The starting design is a 75-residue helical minibinder, modelled against an MPN domain-containing protein from a marine sediment metagenome. Every structure and every change in binding described here is calculated, and none has been measured.

Target sequence: MSRPYCHSSKEVFDYLYHALRDLRKEKFKVLFLDAKNQILKEETVFEGTVDSSAVYPREIMKKALRWDASSLIFVHNHPSGDPEPSVSDREITKELVFAANVMQLKVLDHIIIGNNCYFSLADEGMIEDYDIIFQDFSKRDHERKKNQ

Starting binder: NNDELYKEIRSLLEDLFELLAEAKDDDDDDDVLEKVQKIRDEIIELAEENGLEFAIDFVKDLAKDVVKEYLEKKQ

Structure prediction before any mutation:
Amino acid sequence: MSRPYCHSSKEVFDYLYHALRDLRKEKFKVLFLDAKNQILKEETVFEGTVDSSAVYPREIMKKALRWDASSLIFVHNHPSGDPEPSVSDREITKELVFAANVMQLKVLDHIIIGNNCYFSLADEGMIEDYDIIFQDFSKRDHERKKNQ
Amino acid sequence: NNDELYKEIRSLLEDLFELLAEAKDDDDDDDVLEKVQKIRDEIIELAEENGLEFAIDFVKDLAKDVVKEYLEKKQ
Repeated sequence: MSRPYCHSSKEVFDYLYHALRDLRKEKFKVLFLDAKNQILKEETVFEGTVDSSAVYPREIMKKALRWDASSLIFVHNHPSGDPEPSVSDREITKELVFAANVMQLKVLDHIIIGNNCYFSLADEGMIEDYDIIFQDFSKRDHERKKNQ
Repeated sequence: NNDELYKEIRSLLEDLFELLAEAKDDDDDDDVLEKVQKIRDEIIELAEENGLEFAIDFVKDLAKDVVKEYLEKKQ
């Protein structure tokens, strides 16, 4: 039985590339997924230059809870054609991973679409790195309380 | 532990959303408002007592945003 859901960065790229390939401006999209990795909602949350002040983690998390999502995939395009993440892209992804961990949601990937190519932060180990940083904060805070 | 804390916070937020969905056609605003504010305050208290420092403001602001959105729809 075949169902529409996302297992890999390639599948997300194939799903969204034609919608995002020729845009003059950046669009930042969120895929809200259920526990079986089926897409519940696809939403454009920002158009224009992406930075940490333009994407609102609280609004994304409210929508995730409202729609009963289990996991999230972030997608945006670089009109330049170069899918390499900027400093701002990395910072907002880290913020979104932290917010998702607080809300008991899993960030599966952030995919940046360029000219017939993409960059998957998950494939490069960056999502896992951000998850580890969140976990390290939890351990350090626990150790401080234990030593008091 | 922190996992149990955030599971509890999520459960309370789900209760809050459920309460707001049930109240959509009710003229008796004071009873619904009291329940919503109680849940909001419980979430805030739980986060402040046990939460990670960087997460406290996020959770507090999220809970306040949900209540504020409800109040704005009543107008």

The binder rests its first and third helices on a mostly helical face of the target. From helix 1, Y6, L13 and F17 lie along the target's V102, M103 and L65, while R10 hydrogen-bonds to the target's backbone. From helix 3, F54, A55, F58 and L62 meet a largely nonpolar surface that includes the target's M61, F98, V102, M103 and F134. Farther along, the binder's D61, D65 and E69 form salt bridges with the target's R58, K62 and R66.

Each new design adds mutations to the template, the best design so far, and is compared with it.

## Positions 13, 21 and 54

In the binder, L13 touches the target's L65 and M103, A21 has no steady partner, and F54 lies against the target's F98, F134 and F137. What happens with L13I, A21D and F54Y together?

Predicted affinity rises, and this design becomes the template. I13 keeps the target's M103, Y54 keeps its F98 and F134, and D21 forms a salt bridge with its R66. That new charge pair is a plausible source of the gain, but the three effects cannot be separated.

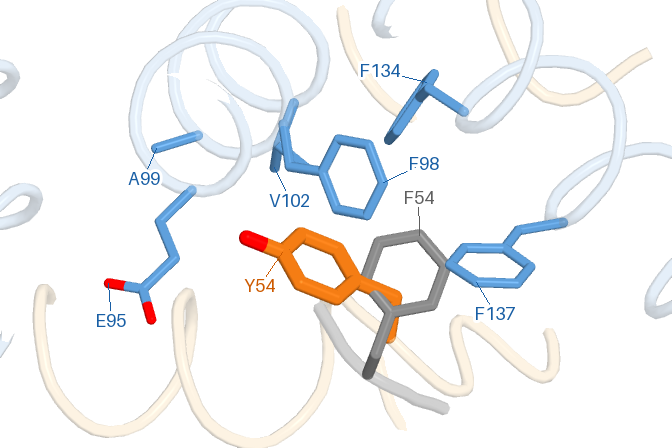
F54Y near the target's F98, F134 and F137, with the old side chain gray, the new one orange and target residues blue. The close-ups each come from a single predicted structure, whose polar contacts are dashed; the description keeps to bonds found in a majority of the models.

## Positions 58, 59 and 62

The binder's F58 nestles among the target's P57, R58, M61, A99 and M103. Its neighbor V59 grazes the target's V102 and M103, and L62 leans on the target's K62. How does the binder fare with F58Q, V59H and L62R?

Predicted affinity falls sharply, and the model cannot place the binder reliably. Three polar side chains probably suit this greasy patch poorly, though no single one can be blamed.

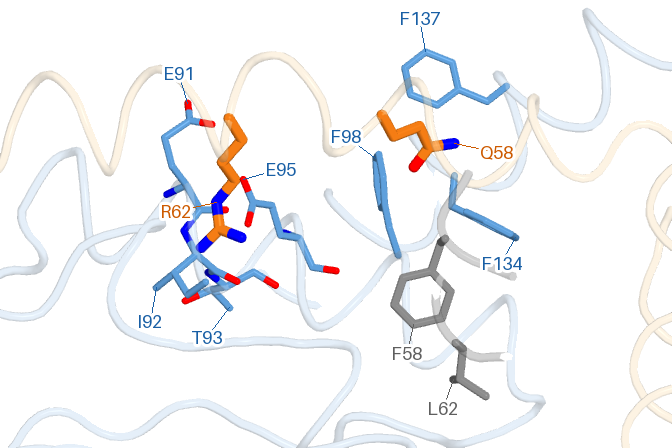
F58Q and L62R superimposed on the template's pose, with target residues including E95, F98 and F134.

## Position 14

The binder's E14 sits close to another negative charge, the target's D68. What does reversing its charge with E14K do?

Predicted affinity holds about level, and the template stays. K14 does form a salt bridge with the target's D68, but the binder's R10 loses a hydrogen bond to the backbone of the target's M103. The changes may offset each other, and salt bridges exposed to water are often worth little.

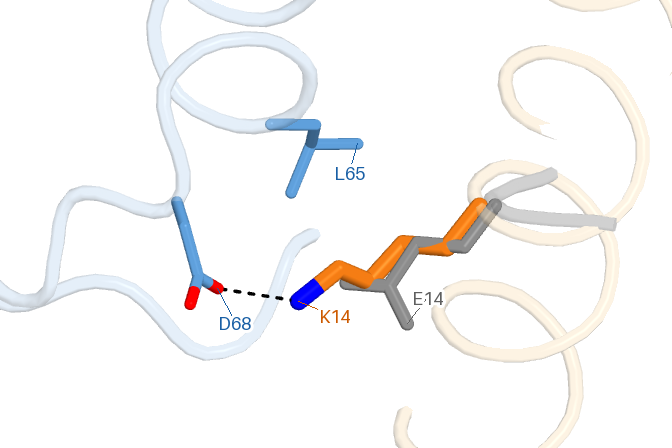
E14K beside the target's L65 and D68.

## Position 53

The binder's E53 makes a backbone hydrogen bond to the target's D141, lies near that residue's like charge, and pairs with the target's R144. What follows when E53Q removes the charge?

The result is a steep fall in predicted affinity, with no dependable pose. In this template, the attraction to the target's R144 may matter more than the repulsion from its D141.

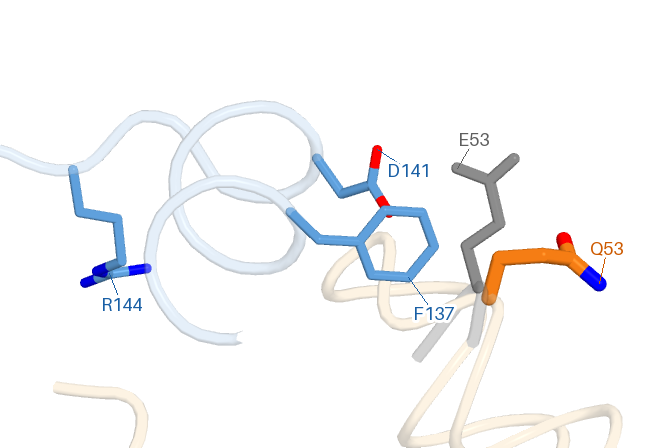
E53Q with the target's F137, D141 and R144.

## Position 58

The ring of the binder's F58 contacts the target's P57, R58, M61, A99 and M103. What if F58A trims it to a methyl group?

Predicted affinity falls a long way, and no convincing complex emerges. Alanine presumably leaves the pocket empty, which suggests that the ring anchors the interface.

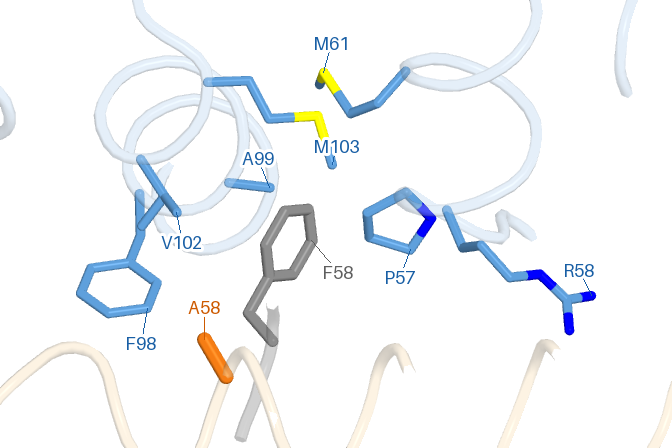
F58A amid the target's P57, R58, M61, A99 and M103.

## Position 65

The binder's D65 forms salt bridges with the target's R58 and K62, close to the target's negative E59. How does a large aromatic, introduced by D65W, compare?

There is little change in predicted affinity, so the mutation is not kept. W65 lies against all three target residues. The added packing and the removal of a like charge may make up for the lost salt bridges.

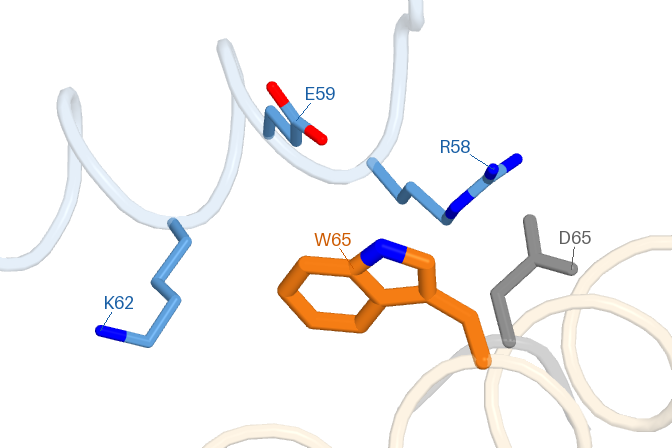
D65W by the target's R58, E59 and K62, with the old binder superimposed on the new pose.

## Position 10

The binder's R10 rests on the target's L65 and hydrogen-bonds to the backbone of the target's M103 and Q104. Can the shorter polar side chain of R10N do the same job?

Predicted affinity falls heavily, and the binder's placement becomes uncertain. Asparagine can donate hydrogen bonds too, but it probably lacks the length to span the target's leucine and reach that backbone.

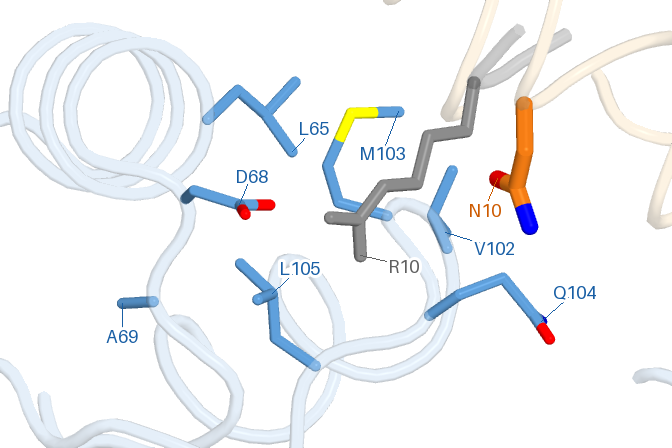
R10N superimposed on the template's pose, near the target's L65, M103 and Q104.

## Positions 17, 51 and 55

In the binder, F17 covers the target's K62, L65 and R66, the loop residue G51 brushes the target's D141, R144 and K145, and A55 sits on the target's V102. What is the combined effect of F17Q, G51D and A55I?

Together they bring a large fall in predicted affinity and leave no trustworthy pose. Glutamine may weaken the nonpolar packing, aspartate may strain the loop, or isoleucine may crowd the target's valine. This design cannot tell those explanations apart.

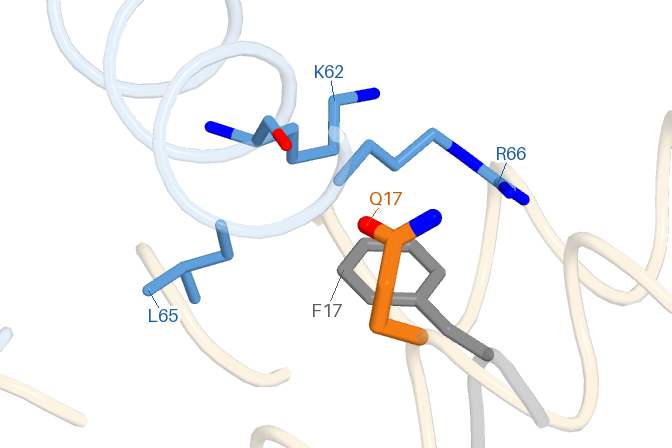
F17Q superimposed on the template's pose, with the target's K62, L65 and R66.

## Position 52

In the loop before helix 3, the binder's L52 makes only glancing contact with the target's D141. What comes of L52S?

Predicted affinity rises, and the template now carries S52. The serine settles against the target's D141. The binder's G51 takes over from its E49 in making a backbone hydrogen bond to the target's K145, and its Y54 gains a hydrogen bond to the backbone of the target's A99. A small polar residue seems to let the loop fit this charged surface better.

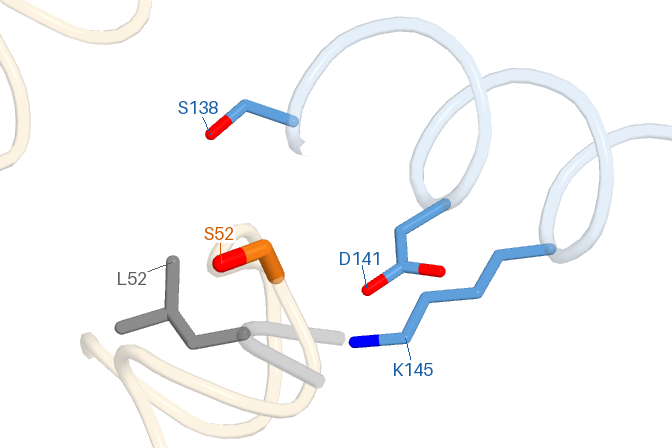
L52S next to the target's S138, D141 and K145.

## Position 17

The binder's F17 lies across the target's K62, L65 and R66. Does it matter if F17L exchanges the ring for a branched side chain?

It does: predicted affinity rises, and L17 joins the template. Leucine touches the same three target residues, while the binder's L62 now reaches the target's R58 and M103. The smaller hydrophobic group may allow the neighboring helix to seat more snugly.

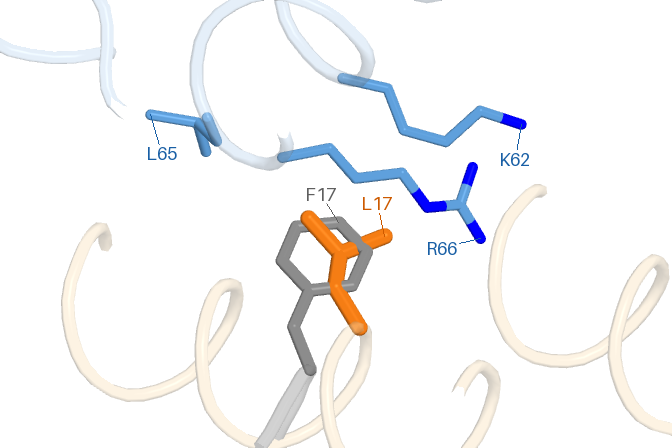
F17L against the target's K62, L65 and R66.

## Position 55

The methyl group of the binder's A55 presses on the target's V102. What difference does the hydroxyl added by A55S make?

Small as the mutation is, predicted affinity falls steeply and the model finds no reliable pose. A hydroxyl held against valine would probably give up water without gaining a hydrogen-bond partner. Serine also favors a helix less than alanine does.

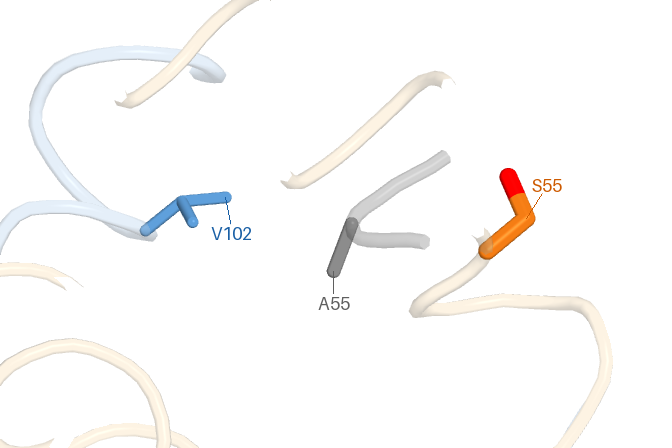
A55S superimposed on the template's pose, beside the target's V102.

## Position 62

The binder's L62 now touches the target's R58 and M103, one charged and the other nonpolar. How is L62E received there?

A large fall in predicted affinity follows, again without a credible pose. Glutamate could in principle pair with the arginine, but burying a charge beside methionine likely costs more. The earlier design containing L62R is consistent with a need for nonpolar packing here, although it carried other mutations.

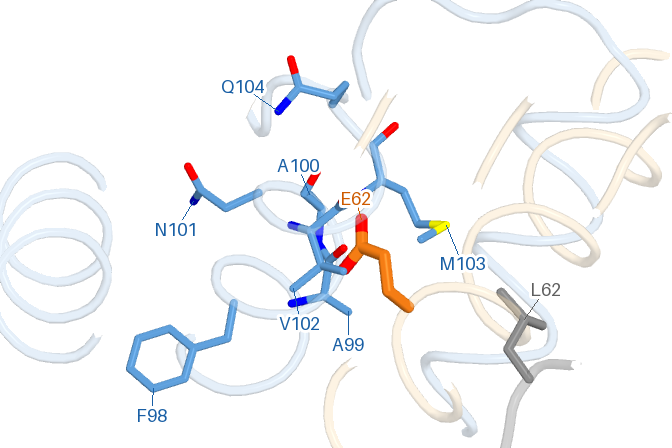
L62E superimposed on the template's pose, with target residues including V102, M103 and Q104.

## A tyrosine at position 58

In the current template, the binder's F58 is surrounded by the target's P57, R58, M61, A99, V102 and M103. What happens when F58Y keeps the ring and adds a hydroxyl?

Predicted affinity falls markedly. Y58 still occupies the site, but it loses contact with the target's P57 and M61. Taken with the alanine result, this suggests a pocket that needs filling yet has little room for a polar tip.

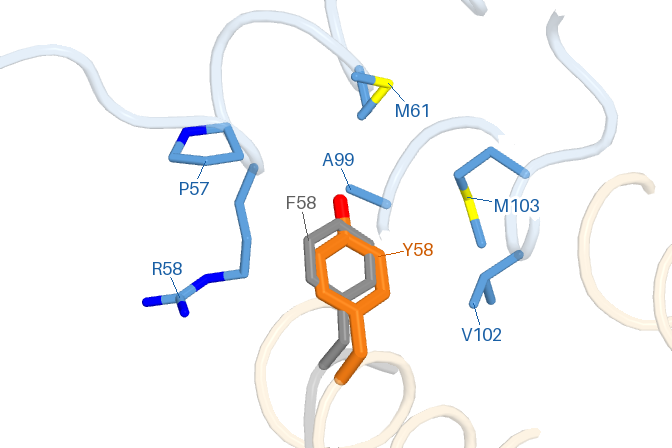
F58Y among the target's P57, R58, M61, A99, V102 and M103.

## An isoleucine at position 52

The binder's S52 is in contact with the target's F137 and D141. How does S52I, with its larger nonpolar side chain, perform?

Here predicted affinity falls far below the template's. I52 only skims the target's D141, and the binder loses the hydrogen bonds from G51 to the target's K145 and from Y54 to the target's A99. Leucine and isoleucine both trail serine, so bulky hydrophobic groups probably hold this loop out of position.

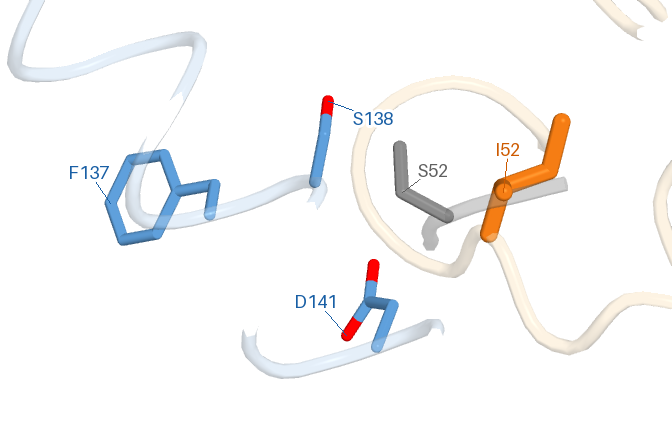
S52I near the target's F137, S138 and D141.

## Positions 5, 14 and 22

The binder's L5 and E22 make no lasting contact with the target, and its E14 still faces the target's D68. What do L5A, E14K and E22A do as a set?

Predicted affinity rises, and all three enter the template. K14 pairs with the target's D68 and rests on its L65, while neither alanine gains a steady partner. It is tempting to credit the lysine, but E14K alone made little difference in an earlier template. The alanines may act through the binder's own helix, and the contacts do not settle the matter.

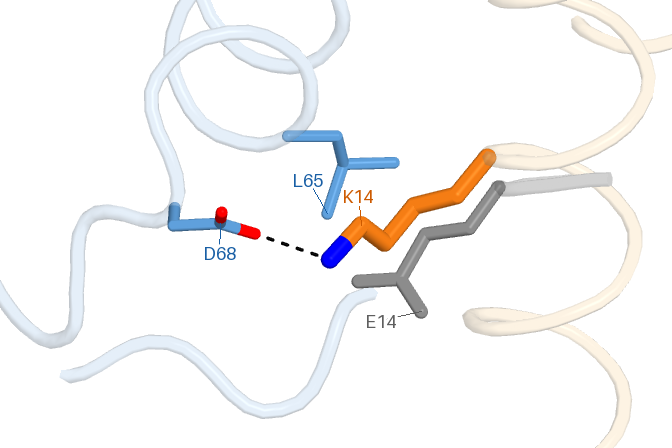
E14K with the target's L65 and D68.

## Position 53 in the current template

The binder's E53 now makes just a backbone hydrogen bond to the target's D141. What does E53Q do in this setting?

Predicted affinity is essentially unchanged, and the template keeps E53. Q53 makes the same backbone bond. This glutamate has no salt bridge with the target's R144 to lose, which may explain why a mutation that was costly earlier is tolerated here.

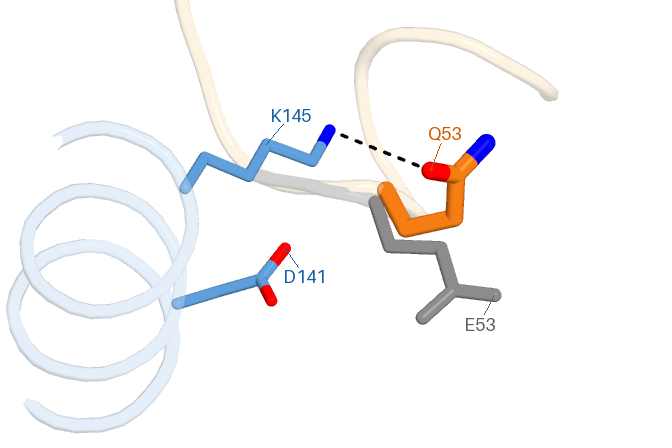
E53Q beside the target's D141 and K145.

## Position 69

The binder's E69 forms a salt bridge with the target's K62 and lies near the like charge of the target's E59. How does the uncharged E69I compare?

Predicted affinity falls, so the mutation is set aside. I69 scarcely reaches the target's K62. It appears to give up the salt bridge without supplying useful packing in return.

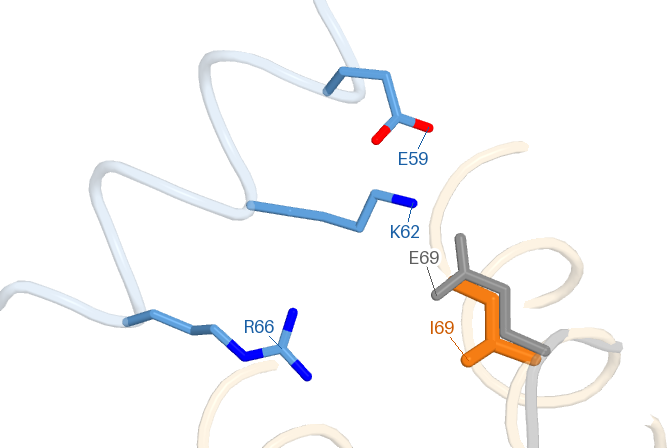
E69I near the target's E59, K62 and R66.

## What the predictions favor

The best design overall carries L5A, L13I, E14K, F17L, A21D, E22A, L52S and F54Y. Its predicted affinity is far above that of the start, and its interface is modelled with confidence.

Final binder: NNDEAYKEIRSLIKDLLELLDAAKDDDDDDDVLEKVQKIRDEIIELAEENGSEYAIDFVKDLAKDVVKEYLEKKQ

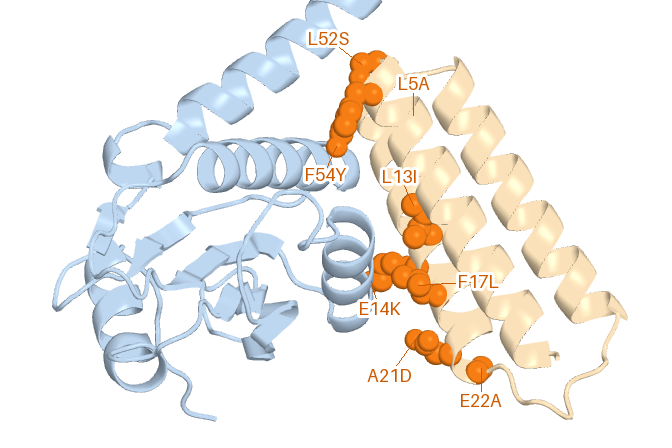
The whole final complex, with the target pale blue, the binder pale orange and side chains that differ from the start as orange spheres.

The predictions favor a closely fitted nonpolar center around the target's M61, A99, V102 and M103. On the binder, that means phenylalanine at 58, alanine at 55 and leucine at 62. Leucine is preferred to phenylalanine at binder position 17, over the target's L65. The binder's Y6, I13 and Y54 extend the packing, though none was tested alone.

Around that center, the modelled target prefers a long arginine at binder position 10 to reach its backbone, a small serine at 52 beside its D141, and a glutamate at 69 to pair with its K62. The binder's K14 and D21 complement the target's D68 and R66, but their gains came only alongside other mutations. Binder position 65 accepts aspartate or tryptophan, and the need for charge at 53 depends on the template.

The predictions argue against emptying the pocket at binder position 58, adding a hydroxyl at 55 or 58, placing a charge at 62, shortening the arginine at 10, or putting a bulky hydrophobic residue at 52.